# Shaping a nanobody against a putative pre-16S rRNA nuclease

The target is a putative pre-16S rRNA nuclease from a Gammaproteobacteria bacterium, possibly one domain of a larger protein. The site of interest combines the acidic end of a helix with neighbouring strands and loops. The binder is a 117-residue nanobody, numbered sequentially along its chain rather than by an antibody scheme. None of these binders has been made or tested, and every structure and binding effect here is a prediction.

Target sequence: MVVIAIDYGEKKIGLAVGNTETMTSSPISIVKKAKTGFNWDELKEKIMEWEPNRIIIGKPLNMDGTRSDFMEKVERFAKKLRSIIDVEIEFFDERLTSFEARQLDEDSEMIDDVAAKIILDSWLNNEHS

Starting nanobody: QVQLVESGGGLVQAGGSLRLSCAASGITLSINGTAWYRQDPGKQRALVARISRSGSTTYDDSVKGRFTISRDNAKNTVHLQMNSLKPEDTAVYYCNAPDILRPQRYWGQGTQVTVSS

Structure prediction before any mutation:
Amino acid sequence: MVVIAIDYGEKKIGLAVGNTETMTSSPISIVKKAKTGFNWDELKEKIMEWEPNRIIIGKPLNMDGTRSDFMEKVERFAKKLRSIIDVEIEFFDERLTSFEARQLDEDSEMIDDVAAKIILDSWLNNEHS
Amino acid sequence: QVQLVESGGGLVQAGGSLRLSCAASGITLSINGTAWYRQDPGKQRALVARISRSGSTTYDDSVKGRFTISRDNAKNTVHLQMNSLKPEDTAVYYCNAPDILRPQRYWGQGTQVTVSS
Repeated sequence: MVVIAIDYGEKKIGLAVGNTETMTSSPISIVKKAKTGFNWDELKEKIMEWEPNRIIIGKPLNMDGTRSDFMEKVERFAKKLRSIIDVEIEFFDERLTSFEARQLDEDSEMIDDVAAKIILDSWLNNEHS
Repeated sequence: QVQLVESGGGLVQAGGSLRLSCAASGITLSINGTAWYRQDPGKQRALVARISRSGSTTYDDSVKGRFTISRDNAKNTVHLQMNSLKPEDTAVYYCNAPDILRPQRYWGQGTQVTVSS
């Protein structure tokens, strides 16, 4: 199964691709917000070249499990994405990422597609547990 | 080692036709999507046409009805038939294939298409 992970941010969207048969993943790219908003055609193209079976979007909950204000923005993003892409979309709880994975993300000051890869690697490991 | 090799470019008069080919080795095009991109001078590469692993096709609006993408699984080759060529079709054309198994993207070296008015 080919899977795309998305790290949604207000200024940047990070993308990673993985394969559940090989248990591997790679960062793909970042889509930056222009003055006119995100380029949805670019985003769709970068996702659909992989023909994914599933899309995973990181879910930014507060540490106590309550909904953050940012979660509403993530849900609106997902709704828009569903309107332009016919692929199953699943949310994944970002609190499930490992401590080591979070440290790598903090040390990588510019790499949002690496953050998407961390989400995807956590999801891949959770599917086999 | 993955290689994508484009051919079939050249100089043609407006209204003419060209057929581009992309021969692949080290990657199986029947299990991956394949696309043609083009790059105008000073611009980023833009999608022209895509064929999915199932054989579904999509086209940029500027080429719909004039260009046809197809795949020959036996030869591991993808083609772009370009009809009714216009000067604005002048660009370097690139073959692109993602390998879903690695995963990783691969590009050819490009082939020049020049359409004279």

At the outset, the nanobody's CDR2 faces the target's Glu49 and Glu51, while its framework meets Glu45. CDR3 lies across the target's Trp50 and Val2 and makes backbone hydrogen bonds with Asn19, Thr22, Thr24 and Ser26.

Each mutant carries one substitution in the nanobody and is compared with the parent sequence, meaning the best design up to that point.

## Phenylalanine in place of Ser52

Ser52, in CDR2, only grazes the target's Glu51. Putting phenylalanine here gives a predicted gain in affinity.

The ring packs against Glu51, although the nanobody's Tyr37 loses its hydrogen bond to the target's Glu45. Glutamate has a short hydrocarbon stem beneath its charge, and the larger side chain probably covers surface that serine can hardly reach. Phe52 joins the parent sequence.

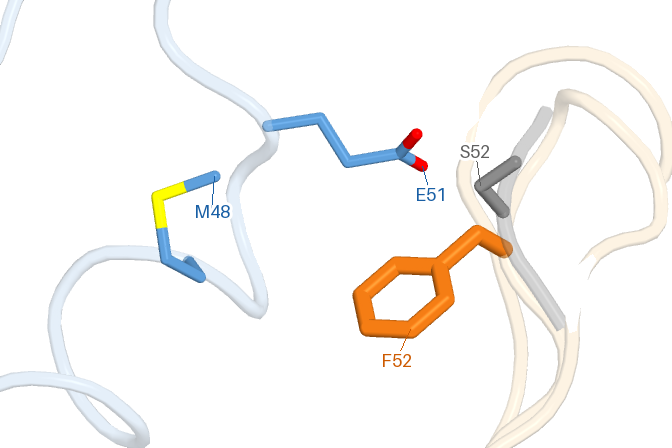
Phenylalanine in place of Ser52 near Met48 and Glu51, with the old side chain gray, the new one orange and the target's residues blue. In every panel, a dashed line is a polar contact in that particular model; the text counts only contacts that most of the models share.

## Tyrosine in place of Arg53

Next along CDR2, Arg53 packs against the target's Glu51 and shares a backbone hydrogen bond with it. The way I read the prediction, tyrosine here is a large loss for binding.

The mutant has no reliable docked position, so there are no new contacts to inspect. A flexible, positive arm plausibly suits this acidic patch better than a stiff, neutral ring. Arg53 stays.

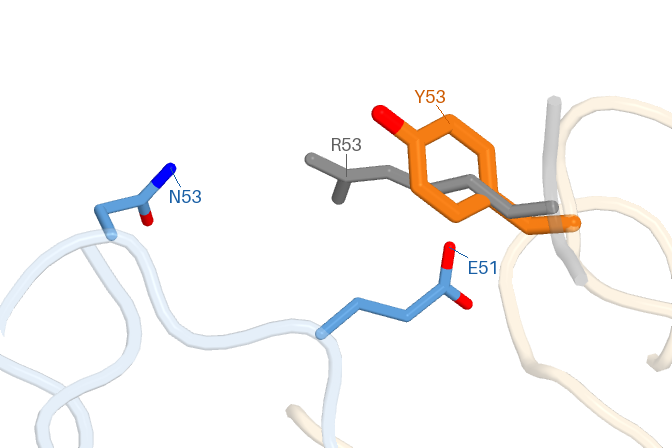
Tyrosine in place of the nanobody's Arg53, with the target's Glu51 and Asn53.

## Methionine in place of Asp99

Asp99, in CDR3, makes only glancing contact with the target's Trp50. In the modelling, methionine at this position appears to compromise binding severely.

The complex can no longer be placed with confidence, which the loss of so slight a contact does not explain. Aspartate may help hold the loop in shape, but that is a guess. The parent sequence keeps it.

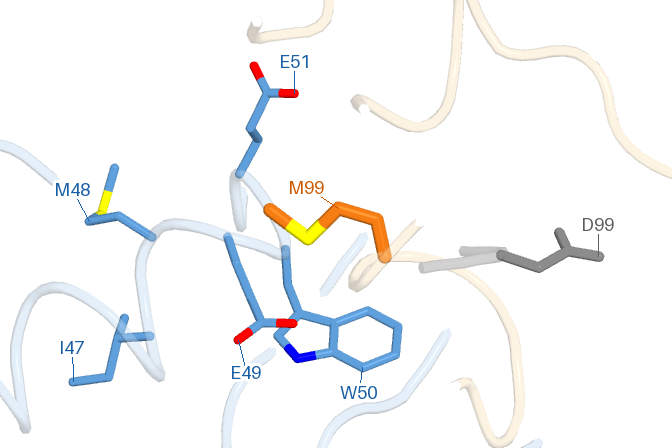
Methionine in place of Asp99, overlaid on the parent's pose beside the target's Ile47, Met48, Glu49, Trp50 and Glu51.

## Tyrosine in place of Arg50

Arg50 of CDR2 rests against the target's Glu49. Predicted binding by the tyrosine mutant trails far behind that of the parent sequence.

No convincing arrangement of the two proteins emerges. As at position 53, the substitution removes a positive charge facing a cluster of glutamates, though the ring's shape could also be to blame. Arg50 is retained.

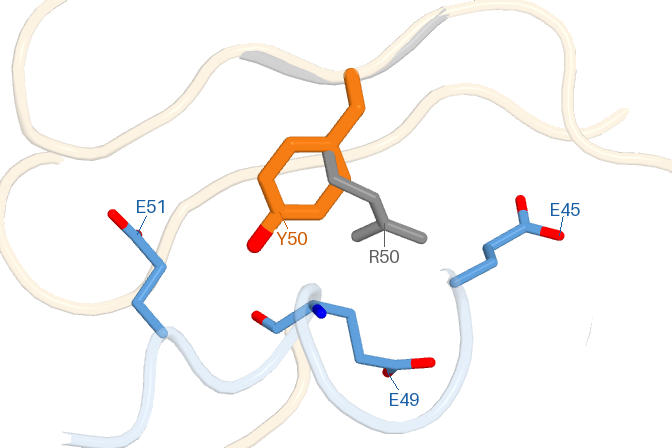
Tyrosine in place of Arg50, superimposed on the parent's pose with the target's Glu45, Glu49 and Glu51.

## Glutamate in place of Arg53

This substitution reverses the charge of the arginine that lies against the target's Glu51. With glutamate here, the nanobody is expected to bind much less strongly.

Its placement on the target is again uncertain. Repulsion from Glu51 could contribute, but neutral tyrosine also fares badly, so the simpler inference is that arginine's own charge and reach matter. The parent sequence is unchanged.

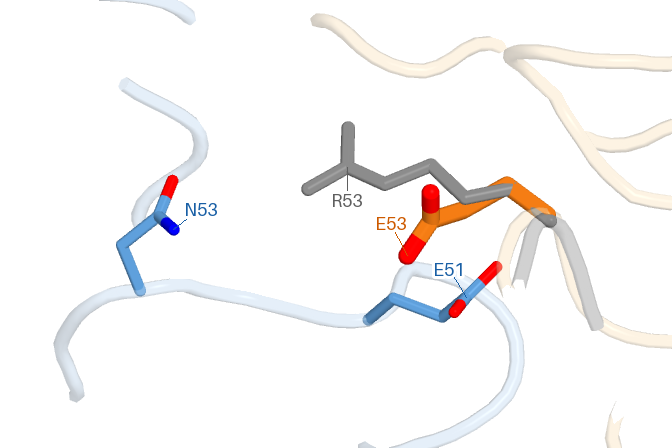
Glutamate in place of the nanobody's Arg53, laid over the parent's pose with the target's Glu51 and Asn53.

## Leucine in place of Pro98

Pro98, near the start of CDR3, packs against the target's Trp50. Leucine at this position brings a predicted rise in affinity.

Leu98 touches both Trp50 and Glu49, and other contacts adjust. The nanobody's Arg53 gains a hydrogen bond to the backbone of Trp50, its Leu101 adds packing on Thr22 and a backbone hydrogen bond to Thr24, and its Arg105 leaves Trp50. The benefit may come from leucine's longer nonpolar reach, from freeing the loop of proline's constraint, or both. Leu98 is carried forward.

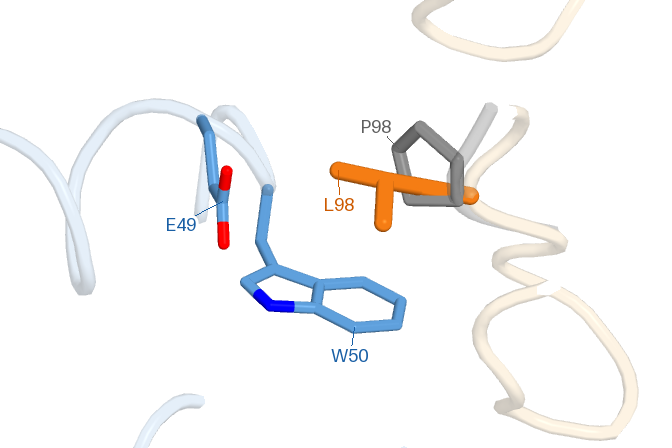
Leucine in place of Pro98, with the target's Glu49 and Trp50.

## Arginine in place of Leu101

Leu101, in CDR3, packs on the target's Thr22 and makes backbone hydrogen bonds with Thr22 and Thr24. As I read the model, arginine here is a non-event for binding.

Arg101 keeps those contacts and adds a salt bridge to the target's Glu21. Exposed ion pairs often earn little, because both charges already interact well with water, and that may be the case here. Leucine remains in the parent sequence.

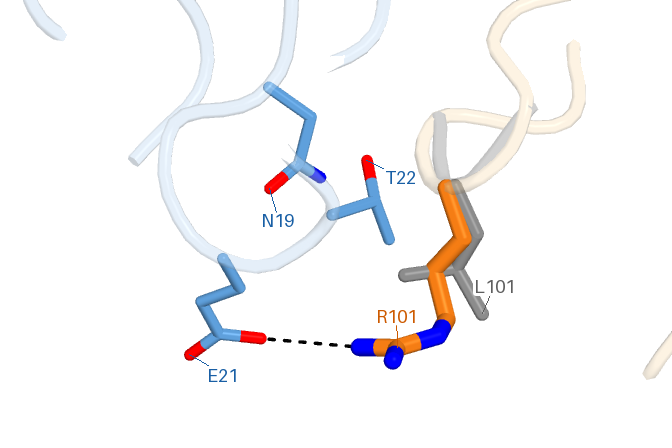
Arginine in place of Leu101, with the target's Asn19, Glu21 and Thr22.

## Tyrosine in place of Ile100

Ile100 of CDR3 packs against the target's Val2 and makes a backbone hydrogen bond with Asn19. According to the calculations, tyrosine appears to boost binding.

Tyr100 preserves both contacts, extends its packing to Trp50 and Glu51, and hydrogen-bonds to Glu51 and the backbone of Glu49. The nanobody's Arg53 gives up its bond to the backbone of Trp50. Tyrosine probably suits this mixed surface because it offers a broad ring for packing and a hydroxyl for polar partners. It enters the parent sequence.

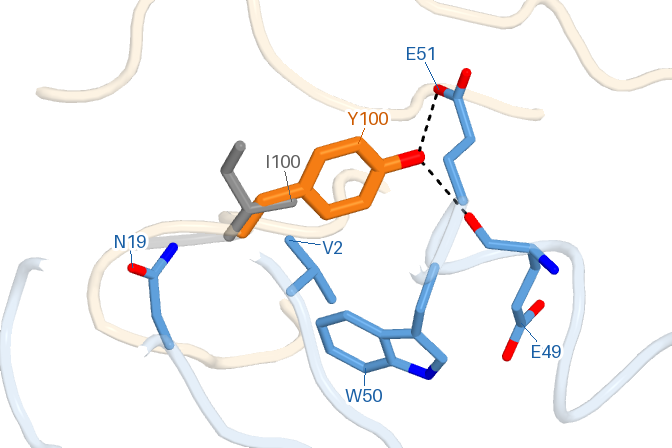
Tyrosine in place of Ile100, with the target's Val2, Asn19, Glu49, Trp50 and Glu51.

## Aspartate in place of Leu98

Leu98 lies against the target's Glu49 and Trp50. Modelled binding by the aspartate mutant falls far short of the parent's.

Asp98 still touches Trp50, but brings a negative charge close to Glu49. The nanobody shifts on the target, and its Arg53 loses its backbone hydrogen bonds with Glu51. Repulsion between like charges is a likely cause, with effects that reach CDR2. Leu98 stays.

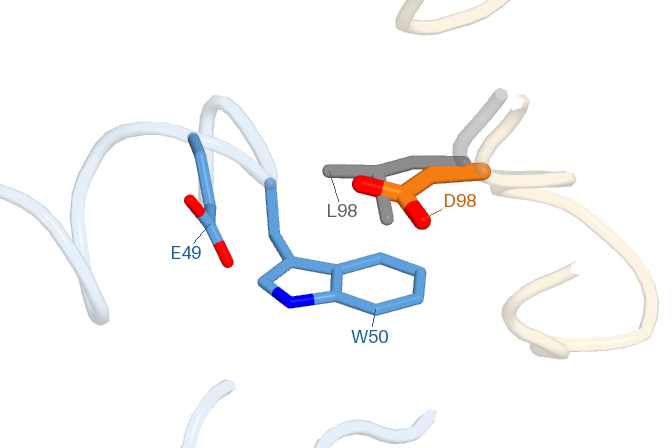
Aspartate in place of Leu98, with the target's Glu49 and Trp50.

## Phenylalanine in place of Leu98

Here the leucine against the target's Glu49 and Trp50 gives way to an aromatic ring. Given this substitution, the nanobody is predicted to bind far more weakly.

Phe98 packs on the same two residues, and the nanobody's Arg105 even regains contact with Trp50, so the contacts do not account for the drop. Perhaps the ring is too bulky or rigid to sit comfortably. The parent sequence keeps leucine.

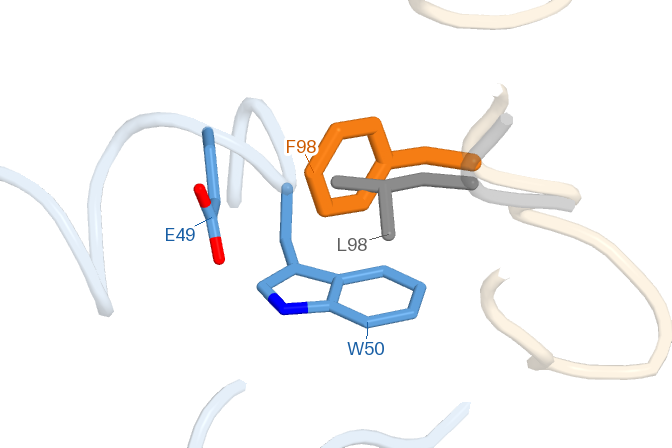
Phenylalanine in place of Leu98, with the target's Glu49 and Trp50.

## Arginine in place of Leu101, alongside Tyr100

In the parent sequence containing Tyr100, Leu101 packs on the target's Thr22 and shares a backbone hydrogen bond with it. Arginine in this setting yields predicted affinity on a par with the parent's.

It maintains both contacts, forms the salt bridge to Glu21 and adds a backbone hydrogen bond to Thr24. The extra ion pair seems to count for little with either neighbour at position 100, and the substitution is not adopted.

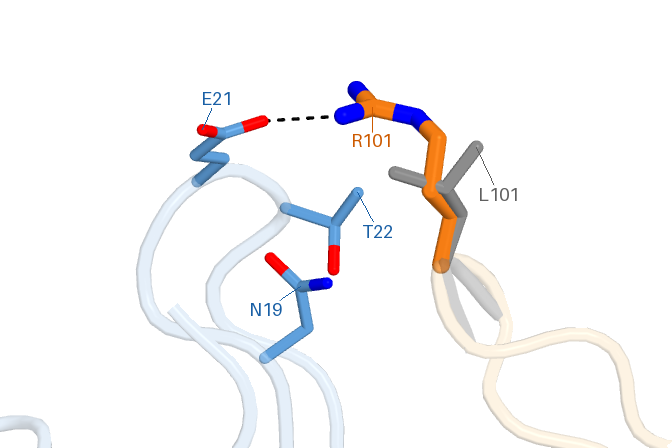
Arginine in place of Leu101, with the target's Asn19, Glu21 and Thr22.

## Aspartate in place of Tyr100

Tyr100 packs on the target's Val2, Trp50 and Glu51, and hydrogen-bonds with Asn19, Glu49 and Glu51. To my eye, the prediction makes aspartate a major loss for binding.

Asp100 retains only the Val2 packing and the backbone bond to Asn19. The nanobody's Arg53 recovers its bond to the backbone of Trp50, evidently too little to compensate. The mutant probably suffers both from losing the ring and from adding negative charge near an acidic surface. Tyr100 is kept.

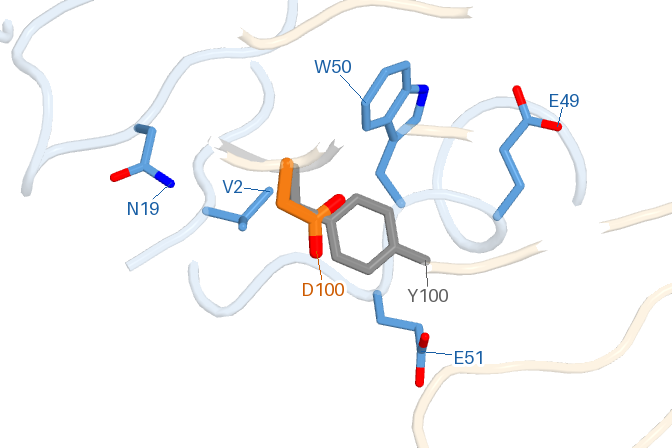
Aspartate in place of Tyr100, with the target's Val2, Asn19, Glu49, Trp50 and Glu51.

## Glycine in place of Tyr100

Glycine removes the side chain that spans the target's Val2, Trp50 and Glu51. In the model, this appears to weaken binding, though less drastically than aspartate does.

Only the backbone hydrogen bond to Asn19 survives. The comparison suggests that tyrosine's side chain contributes, and that a negative charge here costs more than an empty space. The parent sequence again keeps tyrosine.

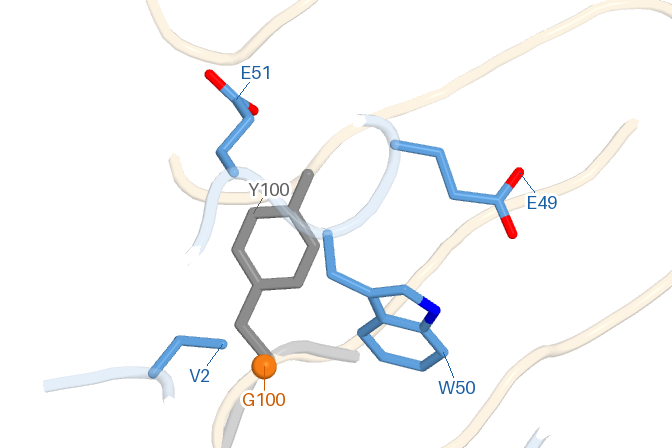
Glycine in place of Tyr100, with the target's Val2, Glu49, Trp50 and Glu51.

## Methionine in place of Arg105

Arg105, late in CDR3, forms a salt bridge with the target's Glu49. Computed binding by the methionine mutant resembles that of the parent sequence.

Met105 gives up the salt bridge and packs on Trp50 instead. The new nonpolar contact may offset the lost charge, or neither may matter much. Arginine remains.

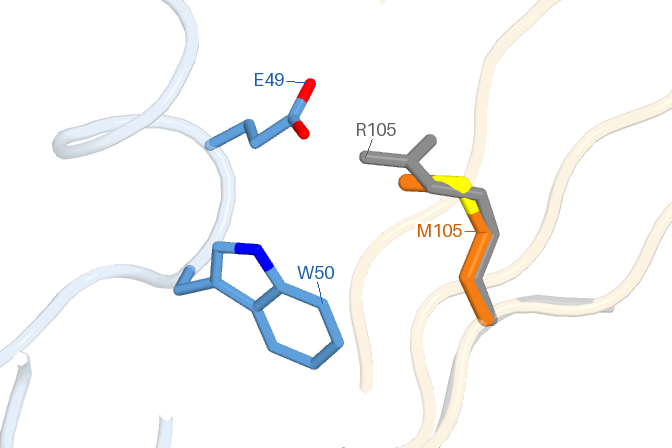
Methionine in place of Arg105, with the target's Glu49 and Trp50.

## Asparagine in place of Leu101

This substitution puts a small polar group where leucine packs on the target's Thr22. With asparagine, the nanobody is expected to bind about as strongly as before.

The packing disappears, while Asn101 makes backbone hydrogen bonds with Thr22 and Thr24. Such bonds need no particular side chain, which probably explains the tolerance. Leu101 stays.

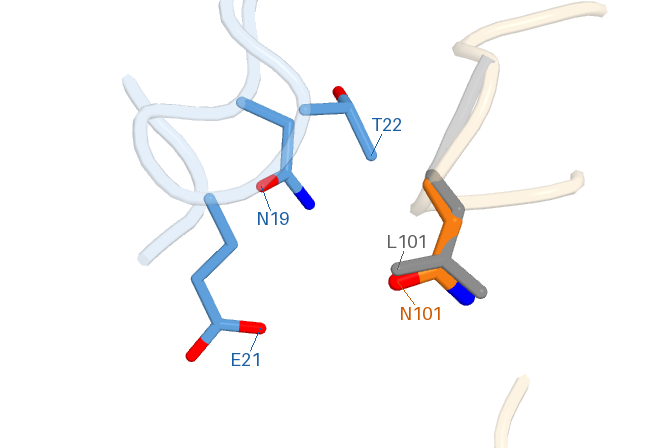
Asparagine in place of Leu101, with the target's Asn19, Glu21 and Thr22.

## Tyrosine in place of Leu101

Now a large aromatic replaces the leucine against the target's Thr22. For this mutant, predicted affinity is essentially unchanged.

Tyr101 makes backbone hydrogen bonds with Thr22 and Thr24, without leucine's packing. Aliphatic, positive, polar and aromatic side chains all fare alike, suggesting that this position works mainly through its backbone. The parent sequence is left as it is.

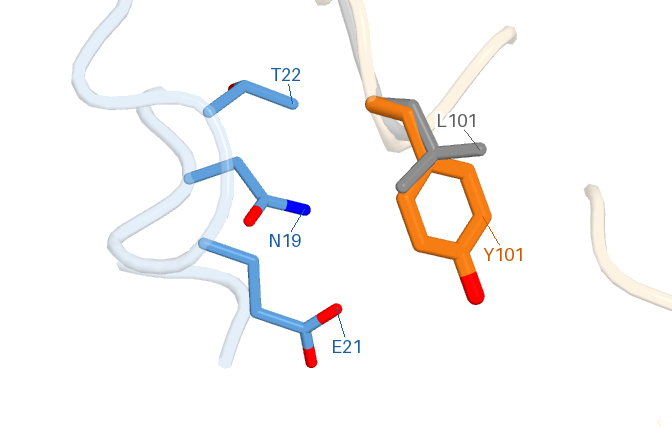
Tyrosine in place of Leu101, with the target's Asn19, Glu21 and Thr22.

## The resulting design

The best design overall carries phenylalanine in place of Ser52, leucine in place of Pro98 and tyrosine in place of Ile100. It is predicted to bind far better than the starting nanobody, with a confidently modelled interface.

Final nanobody: QVQLVESGGGLVQAGGSLRLSCAASGITLSINGTAWYRQDPGKQRALVARIFRSGSTTYDDSVKGRFTISRDNAKNTVHLQMNSLKPEDTAVYYCNALDYLRPQRYWGQGTQVTVSS

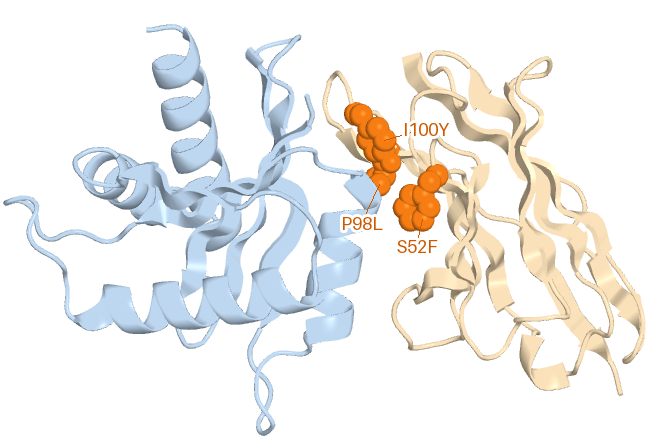
The whole final complex, with the target pale blue, the nanobody pale orange and the side chains that differ from the start as orange spheres.

## What this target wants from a binder

The predictions favor a binder built around the target's Glu49, Trp50 and Glu51. On the CDR2 side, that means arginines at 50 and 53, which in the final model form salt bridges with Glu49 and Glu51 respectively, and phenylalanine at 52 to pack on Glu51. In CDR3, they favor a medium-sized aliphatic side chain, leucine, at 98, and tyrosine at 100 to combine packing with hydrogen bonds.

The nanobody's residues 100 to 103 also make backbone hydrogen bonds with the target's Asn19, Thr22, Thr24 and Ser26. Its Pro103 packs broadly, including on Val17 and Trp50, though no mutant probes its importance. Position 101 accepts varied side chains, and 105 takes methionine about as well as arginine.

The models argue against negative charge at binder positions 53, 98 and 100, aromatic rings at 50, 53 and 98, and stripping the side chain from 100. They also favor leaving Asp99 in place, however little of the target it touches.